# Mutational analysis of a minibinder against a polymerase beta nucleotidyltransferase domain-containing protein

The target is a polymerase beta nucleotidyltransferase domain-containing protein.

Target sequence: MELNPKLSKIIETIKSHPKVIAIYLFGSHAKGNATPLSDIDIAVIMENPTPESEADIGSLSSPEIDVVLFHRLPLHIKHEVFKYGRELFVRDEEKLAEIKFRVMREYLDTSRMYKRISSEVLG

Starting binder sequence: LRRLEREYDRLIRRLPRLFRQIKASGGEEARRLFNEYQRTYVRANALFHRIRRLKRAMRRAGIIQ

Computed backbone of the complex, before any changes:
């Protein structure tokens, strides 16, 4: 992922919001399969977001850079962010670890439930 | 756009509630709730991608920031 002056400015702006605890690059750029037409995908992890703070962060998107709120992502994409994503900023390692654990637990619980229901049908 | 976002928010909030109900149930009820969970998730995921594509197109066209 190349350094981009526009991306750098957006990241610095996001970092200035007190509720932001981490910023991740995700999607095709984080996986190394981006094309020239691929947008840059940024996930922002916030503590105790409000509609106002969500709007503040969401408004920072541009035609080239898609800024999304982590807490609003579907579970499989949250898992993807942590598995393949690149940390661009972390304010609070302990809170981030708690969120990672919660997402991992939810992901595994969902997997176990799929297996349970499938087993009952097949077995 | 605003309607799609409201629907997405509704579905995303519903998923944890359904998951808890599935965990608290068994047999046919669990299976029924699981099918509802899957349909809700598929719909939410489709809306997530559709909303992002629409916003991206609107930003490129200068209709929104």
């Amino acid at each position: 992922m190349e350094l981009n002056p526009k991306l750098s400015k957006i990241i610095e702006t996001i970092k200035s919001h007190p509720k932001v605890i981490a910023i991740y690059l995700f999607g095709s750029h984080a996986k190394g399969n981006a094309t020239p037409l691929s947008d840059i995908d940024i996930a922002v992890i916030m503590e105790n977001p409000t509609p106002e703070s969500e709007a503040d962060i969401g408004s920072l998107s541009s035609p080239e850079i898609d800024v999304v709120l982590f807490h609003r992502l579907p579970l499989h994409i949250k898992h993807e962010v942590f598995k393949y994503g690149r940390e661009l900023f972390v304010r609070d390692e302990e809170k981030l670890a708690e969120i990672k654990f919660r997402v991992m637990r939810e992901y595994l619980d969902t997997s176990r439930m799929y297996k349970r229901i499938s087993s009952e049908v097949l077995g | 756009l605003r309607r799609l976002e409201r629907e997405y928010d509704r579905l995303i909030r519903r998923l944890p509630r359904l998951f808890r109900q599935i965990k608290a149930s068994g047999g046919e009820e669990a299976r029924r709730l699981f099918n509802e969970y899957q349909r809700t998730y598929v719909r939410a995921n489709a809306l997530f991608h559709r909303i992002r594509r629409l916003k991206r197109a609107m930003r490129r066209a200068g209709i929104i920031q």

All structures and binding effects described here are computed predictions, and none has been measured.

1. The first trial applies R52->W, R56->K and R59->Y to the starting binder, the initial parent sequence. All three arginines form salt bridges with target D66; R52 also pairs with target D41, R56 pairs with target D39, and R59 lies along target S61, S62 and P63. The combination is a large predicted loss for binding and is discarded. The variant cannot be placed reliably on the target. Two aromatic rings and a shorter lysine probably complement the aspartates poorly, although the individual effects cannot be separated.

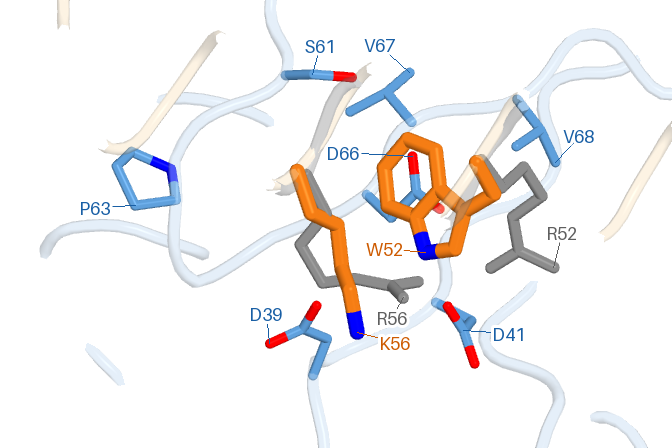
R52->W and R56->K, overlaid on the parent's pose near target D39, D41 and D66, with old side chains gray, new ones orange and target residues blue. Throughout, dashed lines are the polar contacts of just the one model drawn; only those that persist from model to model count as bonds in the text.

2. D9->H, K23->Y and F48->W alter, respectively, a salt bridge with target R72, a contact with target M113, and a ring resting on target L73, P74 and I77. In the model these mutations hurt binding, so the parent sequence stands. No dependable structure emerges. Losing the negative charge opposite target R72 may contribute, but no single mutation can be blamed.

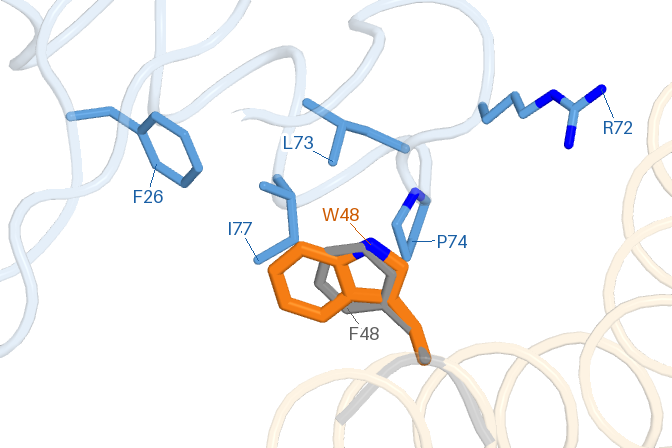
F48->W beside target F26, L73, P74 and I77.

3. Y41->I replaces a tyrosine that lies against target P74 and H76 and hydrogen-bonds to the histidine, including its backbone. The variant is predicted to perform worse than the parent sequence and is set aside. Its placement is uncertain. Isoleucine is shorter, branched near the backbone and without a hydroxyl, so in this background it may give up the tyrosine's interactions without compensation.

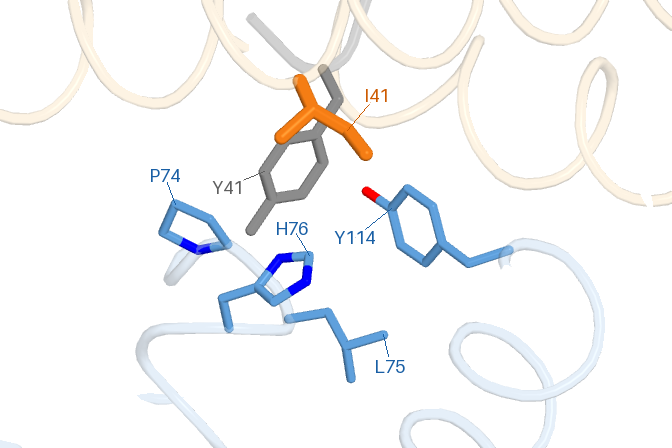
Y41->I near target P74, L75 and H76.

4. I12->R changes a first-helix residue that has no consistent contact with the target. Predicted affinity is improved, and the mutation enters the parent sequence. R12 lies against target R72, while binder Y41 loses its contact with target P74. The proximity of two positive charges would ordinarily be a penalty. Arginines can stack, however, and nearby binder D9 may offset the repulsion enough for the added packing to pay.

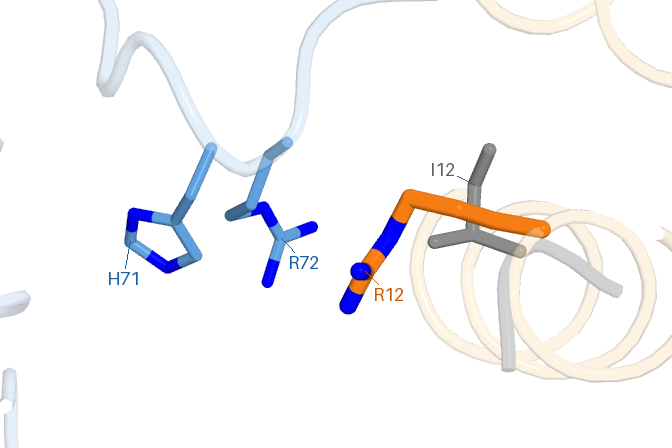
I12->R beside target H71 and R72.

5. F48->Y adds a hydroxyl to the ring on target L73, P74 and I77, and R56->L replaces an arginine paired with target D39. The computed effect on binding is unfavorable, and neither is kept. Y48 retains the same partners, whereas L56 touches target P63 and has no charge to offer the aspartate. The lost salt bridge is the more evident explanation, though a hydroxyl on a hydrophobic patch could also carry a cost.

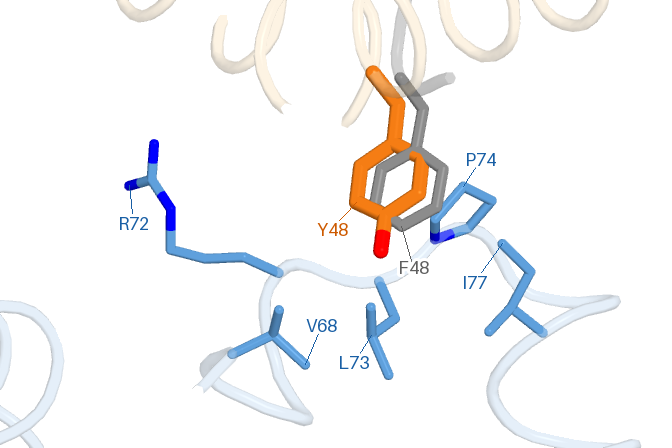
F48->Y against target L73, P74 and I77.

6. A30->K, Q38->M and R56->L all fall in the second helix. A30 and Q38 only graze target I117 and Y114, respectively, while R56 pairs with target D39. The set is a large loss for modelled binding, leaving the parent sequence unchanged. Without a trustworthy structure the new contacts are unknown. Removal of the R56 charge is again a candidate, and a lysine beside hydrophobic target I117 may add to the penalty.

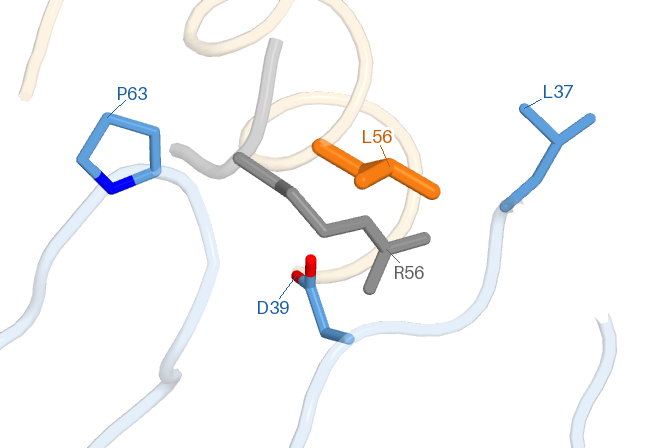
R56->L near target L37, D39 and P63.

7. I22->V shortens a first-helix side chain resting on target M113, and A44->Q lengthens a second-helix residue with no stable target contact. Together they help predicted binding, and both are carried forward. V22 still touches target M113, and Q44 now reaches target P74. Covering more of the proline while preserving the methionine contact plausibly explains the gain, but neither mutation is tested alone.

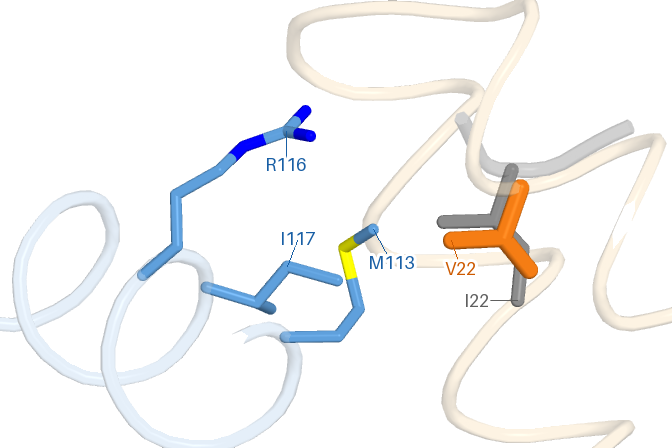
I22->V near target M113, R116 and I117.

8. Y8->V, R52->W and R60->S are applied together. Y8 hydrogen-bonds to the backbone of target R72, R52 bridges target D41 and D66, and R60 engages target D39 and the backbone of target L37. The variant is expected to perform far worse than the parent sequence and is dropped. V8 loses contact, and S60 merely brushes target P63. W52 sits against target F26, D41 and D66 and hydrogen-bonds to the last, but a neutral ring is probably a poor substitute for a positive charge among these aspartates.

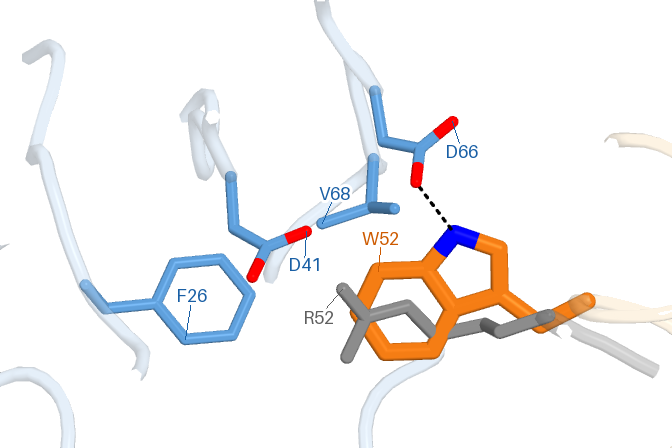
R52->W among target F26, D41, D66 and V68.

9. Y8->S and Y41->E replace tyrosines hydrogen-bonded to the target backbone at R72 and H76, respectively, while R59->K replaces an arginine that lies along target S61 to P63 and pairs with target D66. Computed affinity is compromised, so the parent sequence is retained. Neither S8 nor E41 holds a contact, and K59 only skims the loop, without the salt bridge. Lysine's charge alone does not reproduce the arginine's contacts here, though any of these losses could underlie the result.

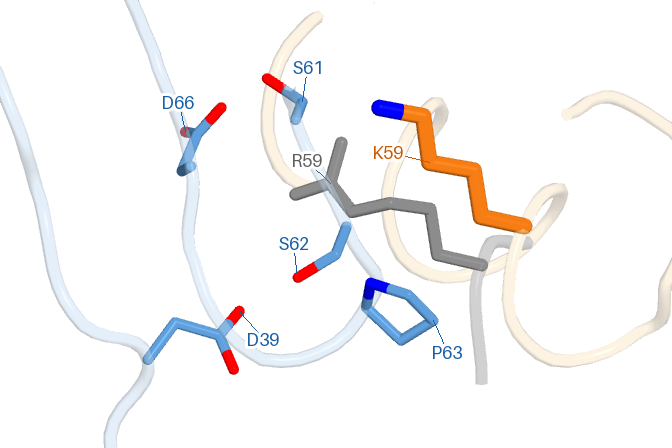
R59->K beside target S61, S62, P63 and D66.

10. S25->A alters a residue in the binder's connecting loop that lightly touches target R116, and Q44->T and N45->I alter neighbors that both rest on target P74. The predicted effect on binding is unfavorable, and the variant is not adopted. The A25 backbone hydrogen-bonds to target R116, and I45 contacts target P74 and H76. However, T44 falls out of contact and binder Y41 no longer packs against target H76, and these losses may outweigh the additions.

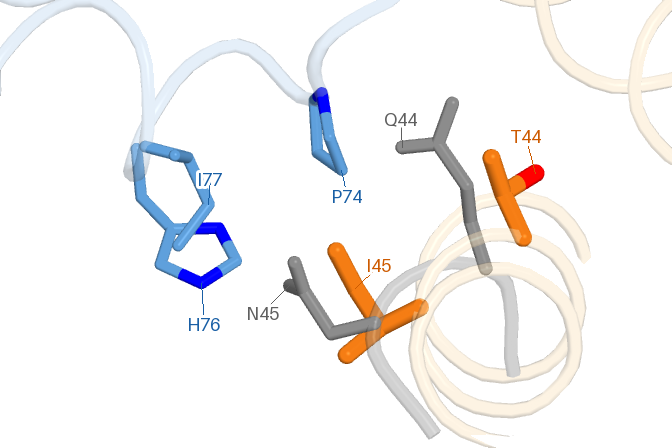
N45->I and Q44->T near target P74, H76 and I77.

11. R31->L and Y37->T change second-helix residues that lie against target I117 and T110, respectively. The pair is a predicted loss for binding and is discarded. L31 keeps its partner, but T37 does not. Elsewhere, the binder's G27 backbone gains a hydrogen bond to target E120, and its A30 and Y41 meet target I117 and L75. These additions apparently fail to compensate, perhaps because the small threonine leaves the tyrosine's space unfilled.

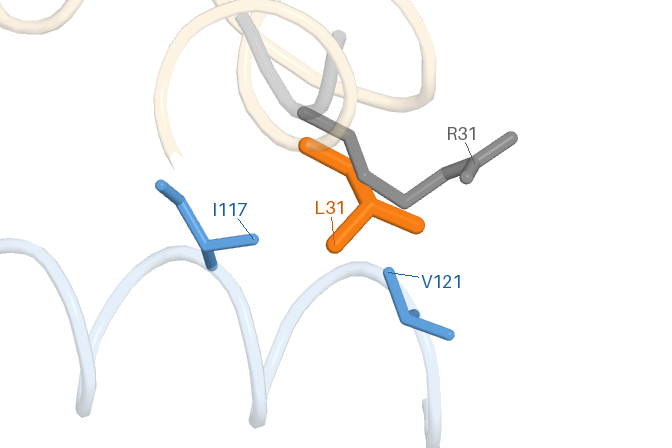
R31->L near target I117 and V121.

12. R31->L and N45->I are now combined with Y41->S. In the parent sequence, R31 touches target I117, N45 touches target P74, and Y41 lies on target H76 and hydrogen-bonds to its backbone. The variant is predicted to perform better than the parent sequence and replaces it. L31 spans target I117 and V121, binder A30 also meets target I117, and I45 covers target P74 and H76, while S41 makes no lasting contact. Both hydrophobic mutations appeared in unsuccessful combinations, so context matters. Possibly the small serine leaves room for I45, one helical turn away, to take over packing against the histidine.

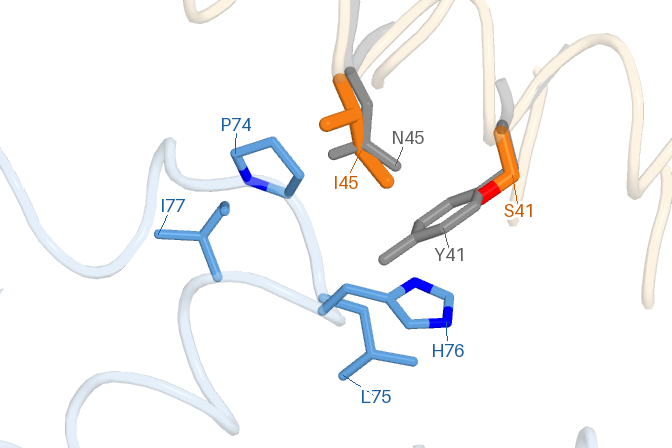
N45->I and Y41->S beside target P74, L75, H76 and I77.

13. F48->W, this time alone, enlarges the ring seated on target L73, P74 and I77. It neither helps nor hurts modelled binding appreciably, and phenylalanine stays. W48 preserves these contacts and extends to target F26. The patch seems to accept a larger aromatic without rewarding it, which points toward the other mutations in trial 2, although the background there differs.

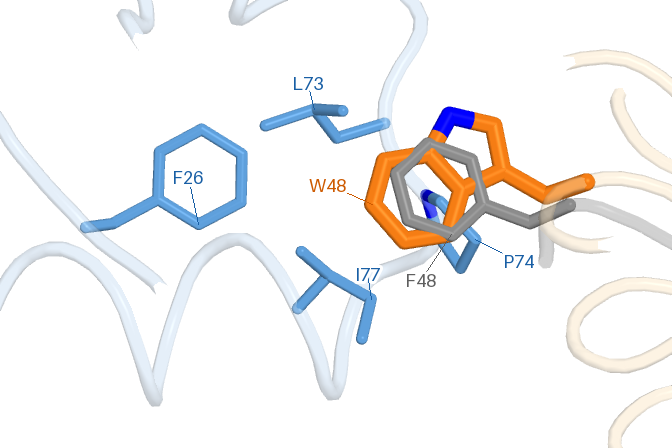
F48->W with target F26, L73, P74 and I77.

14. F19->R replaces a first-helix ring lying across target D109, T110 and M113. Predicted affinity is essentially unaltered, and the parent sequence keeps F19. R19 pairs with target D109, hydrogen-bonds to target T110 and the backbone of target E106, and still touches target M113. Binder K23 also pairs with target D109, and binder F34 takes over from Y37 against target T110. The new polar interactions may only repay the cost of stripping water from charged groups and losing the ring.

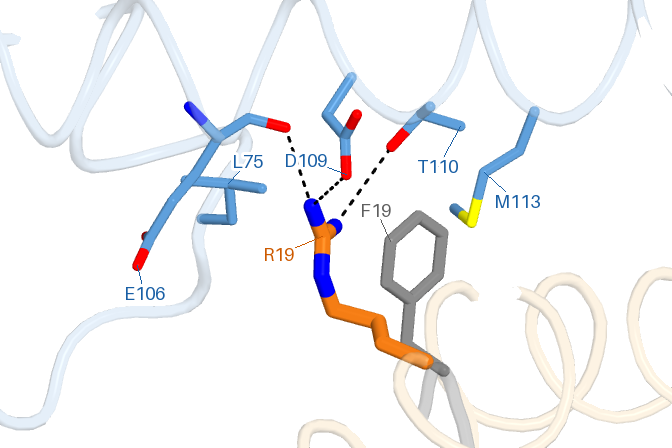
F19->R near target E106, D109, T110 and M113.

15. F34->W enlarges the ring on target M113, Y114 and I117, while F48->L removes the ring on target L73, P74 and I77. The modelled effect on binding is unfavorable, and both phenylalanines remain. W34 adds target T110, but L48 reaches only target P74. Binder A30, Y37 and I45 also lose their contacts with target I117, T110 and H76, respectively. Leucine probably underfills its patch, and tryptophan may displace its neighbors.

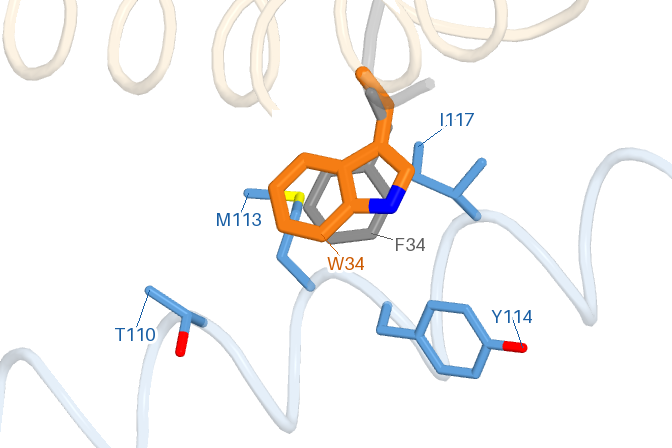
F34->W against target T110, M113, Y114 and I117.

16. K23->R and G27->R accompany F48->L. K23 rests on target M113, the G27 backbone hydrogen-bonds to target E120, and F48 covers target L73, P74 and I77. The combination is a large computed loss for binding and is rejected. R23 adds a salt bridge with target D109, but R27 loses the hydrogen bond and L48 again retains only target P74. Binder A30, I45 and R59 also give up contacts. Reduced coverage at position 48 is a recurring suspect, perhaps compounded by removing a flexible glycine from the loop.

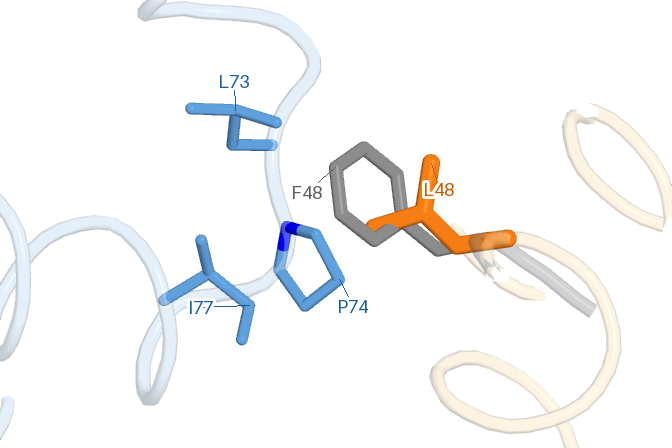
F48->L beside target L73, P74 and I77.

17. G26->K changes a loop residue that grazes target R116 and E120, F34->Y modifies the ring on target M113, Y114 and I117, and F48->I replaces the ring on target L73, P74 and I77. The variant is expected to perform worse than the parent sequence, which is retained. K26 and Y34 keep their predecessors' partners, and binder R52 gains target V68, but I48 touches only target P74. As with leucine, incomplete coverage of this patch is the likeliest cause.

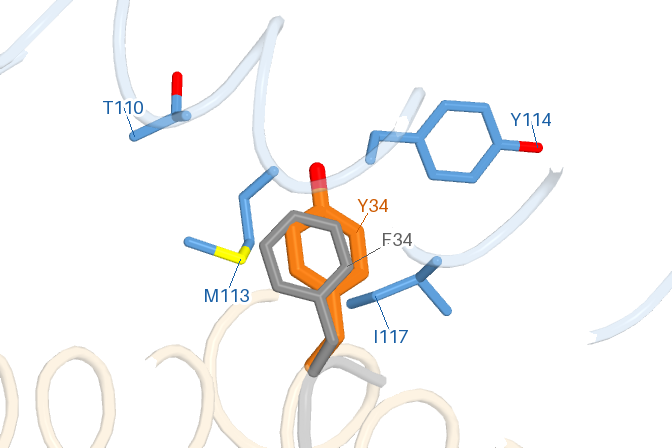
F34->Y near target M113, Y114 and I117.

18. G26->W puts a bulky ring at the loop position bordering target R116 and E120, and F48->M puts a flexible chain in place of the ring on target L73, P74 and I77. Predicted affinity is severely compromised, and neither mutation is kept. The complex is too uncertain for contacts to explain the result. A strained loop and the loss of a flat packing surface are both plausible.

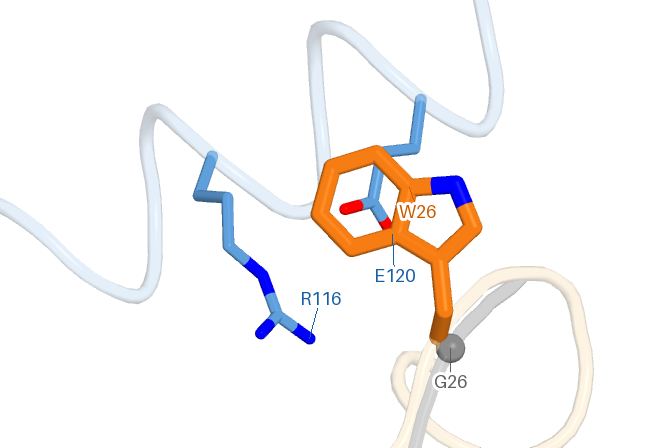
G26->W, overlaid on the parent's pose near target R116 and E120.

The best design overall is that of trial 12, carrying I12->R, I22->V, R31->L, Y41->S, A44->Q and N45->I. Its predicted binding is far better than that of the starting sequence, and its interface is modelled with confidence.

Final binder sequence: LRRLEREYDRLRRRLPRLFRQVKASGGEEALRLFNEYQRTSVRQIALFHRIRRLKRAMRRAGIIQ

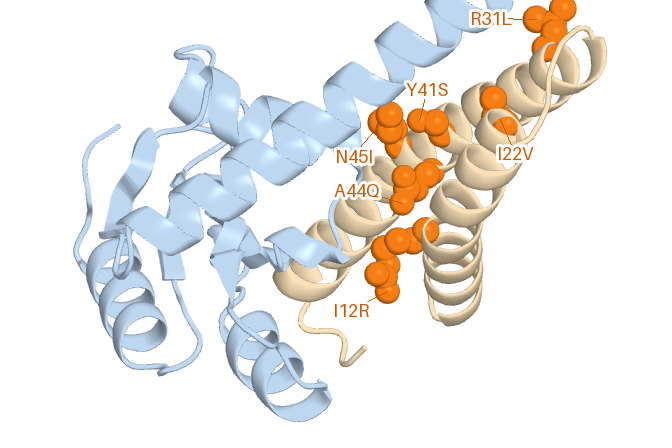
The final complex, with the target pale blue, the binder pale orange and side chains that differ from the start shown as orange spheres.

The predictions favor a binder that serves three regions of the target. Opposite target D39, D41, D66 and the loop from S61 to P63, they favor arginines at binder positions 52, 56, 59 and 60. Every variant replacing any of these fares worse, although each also carries other mutations.

Around target L73, P74, H76 and I77, they favor an aromatic ring at binder position 48, with phenylalanine and tryptophan about equal, supported by Q44 and by I45 together with a small S41. The adjacent target R72 is engaged by binder Y8, D9 and R12, the last being the only improvement demonstrated in isolation.

Along the target helix from D109 to V121, they favor largely hydrophobic packing from binder F19, V22, A30, L31, F34 and Y37, although position 19 also accepts arginine. The changes to avoid, as far as combined mutations allow a judgment, are removing charge opposite the aspartates, placing a nonaromatic side chain at binder position 48, shortening binder Y8, Y37 or Q44, and replacing the binder's loop glycines with large residues.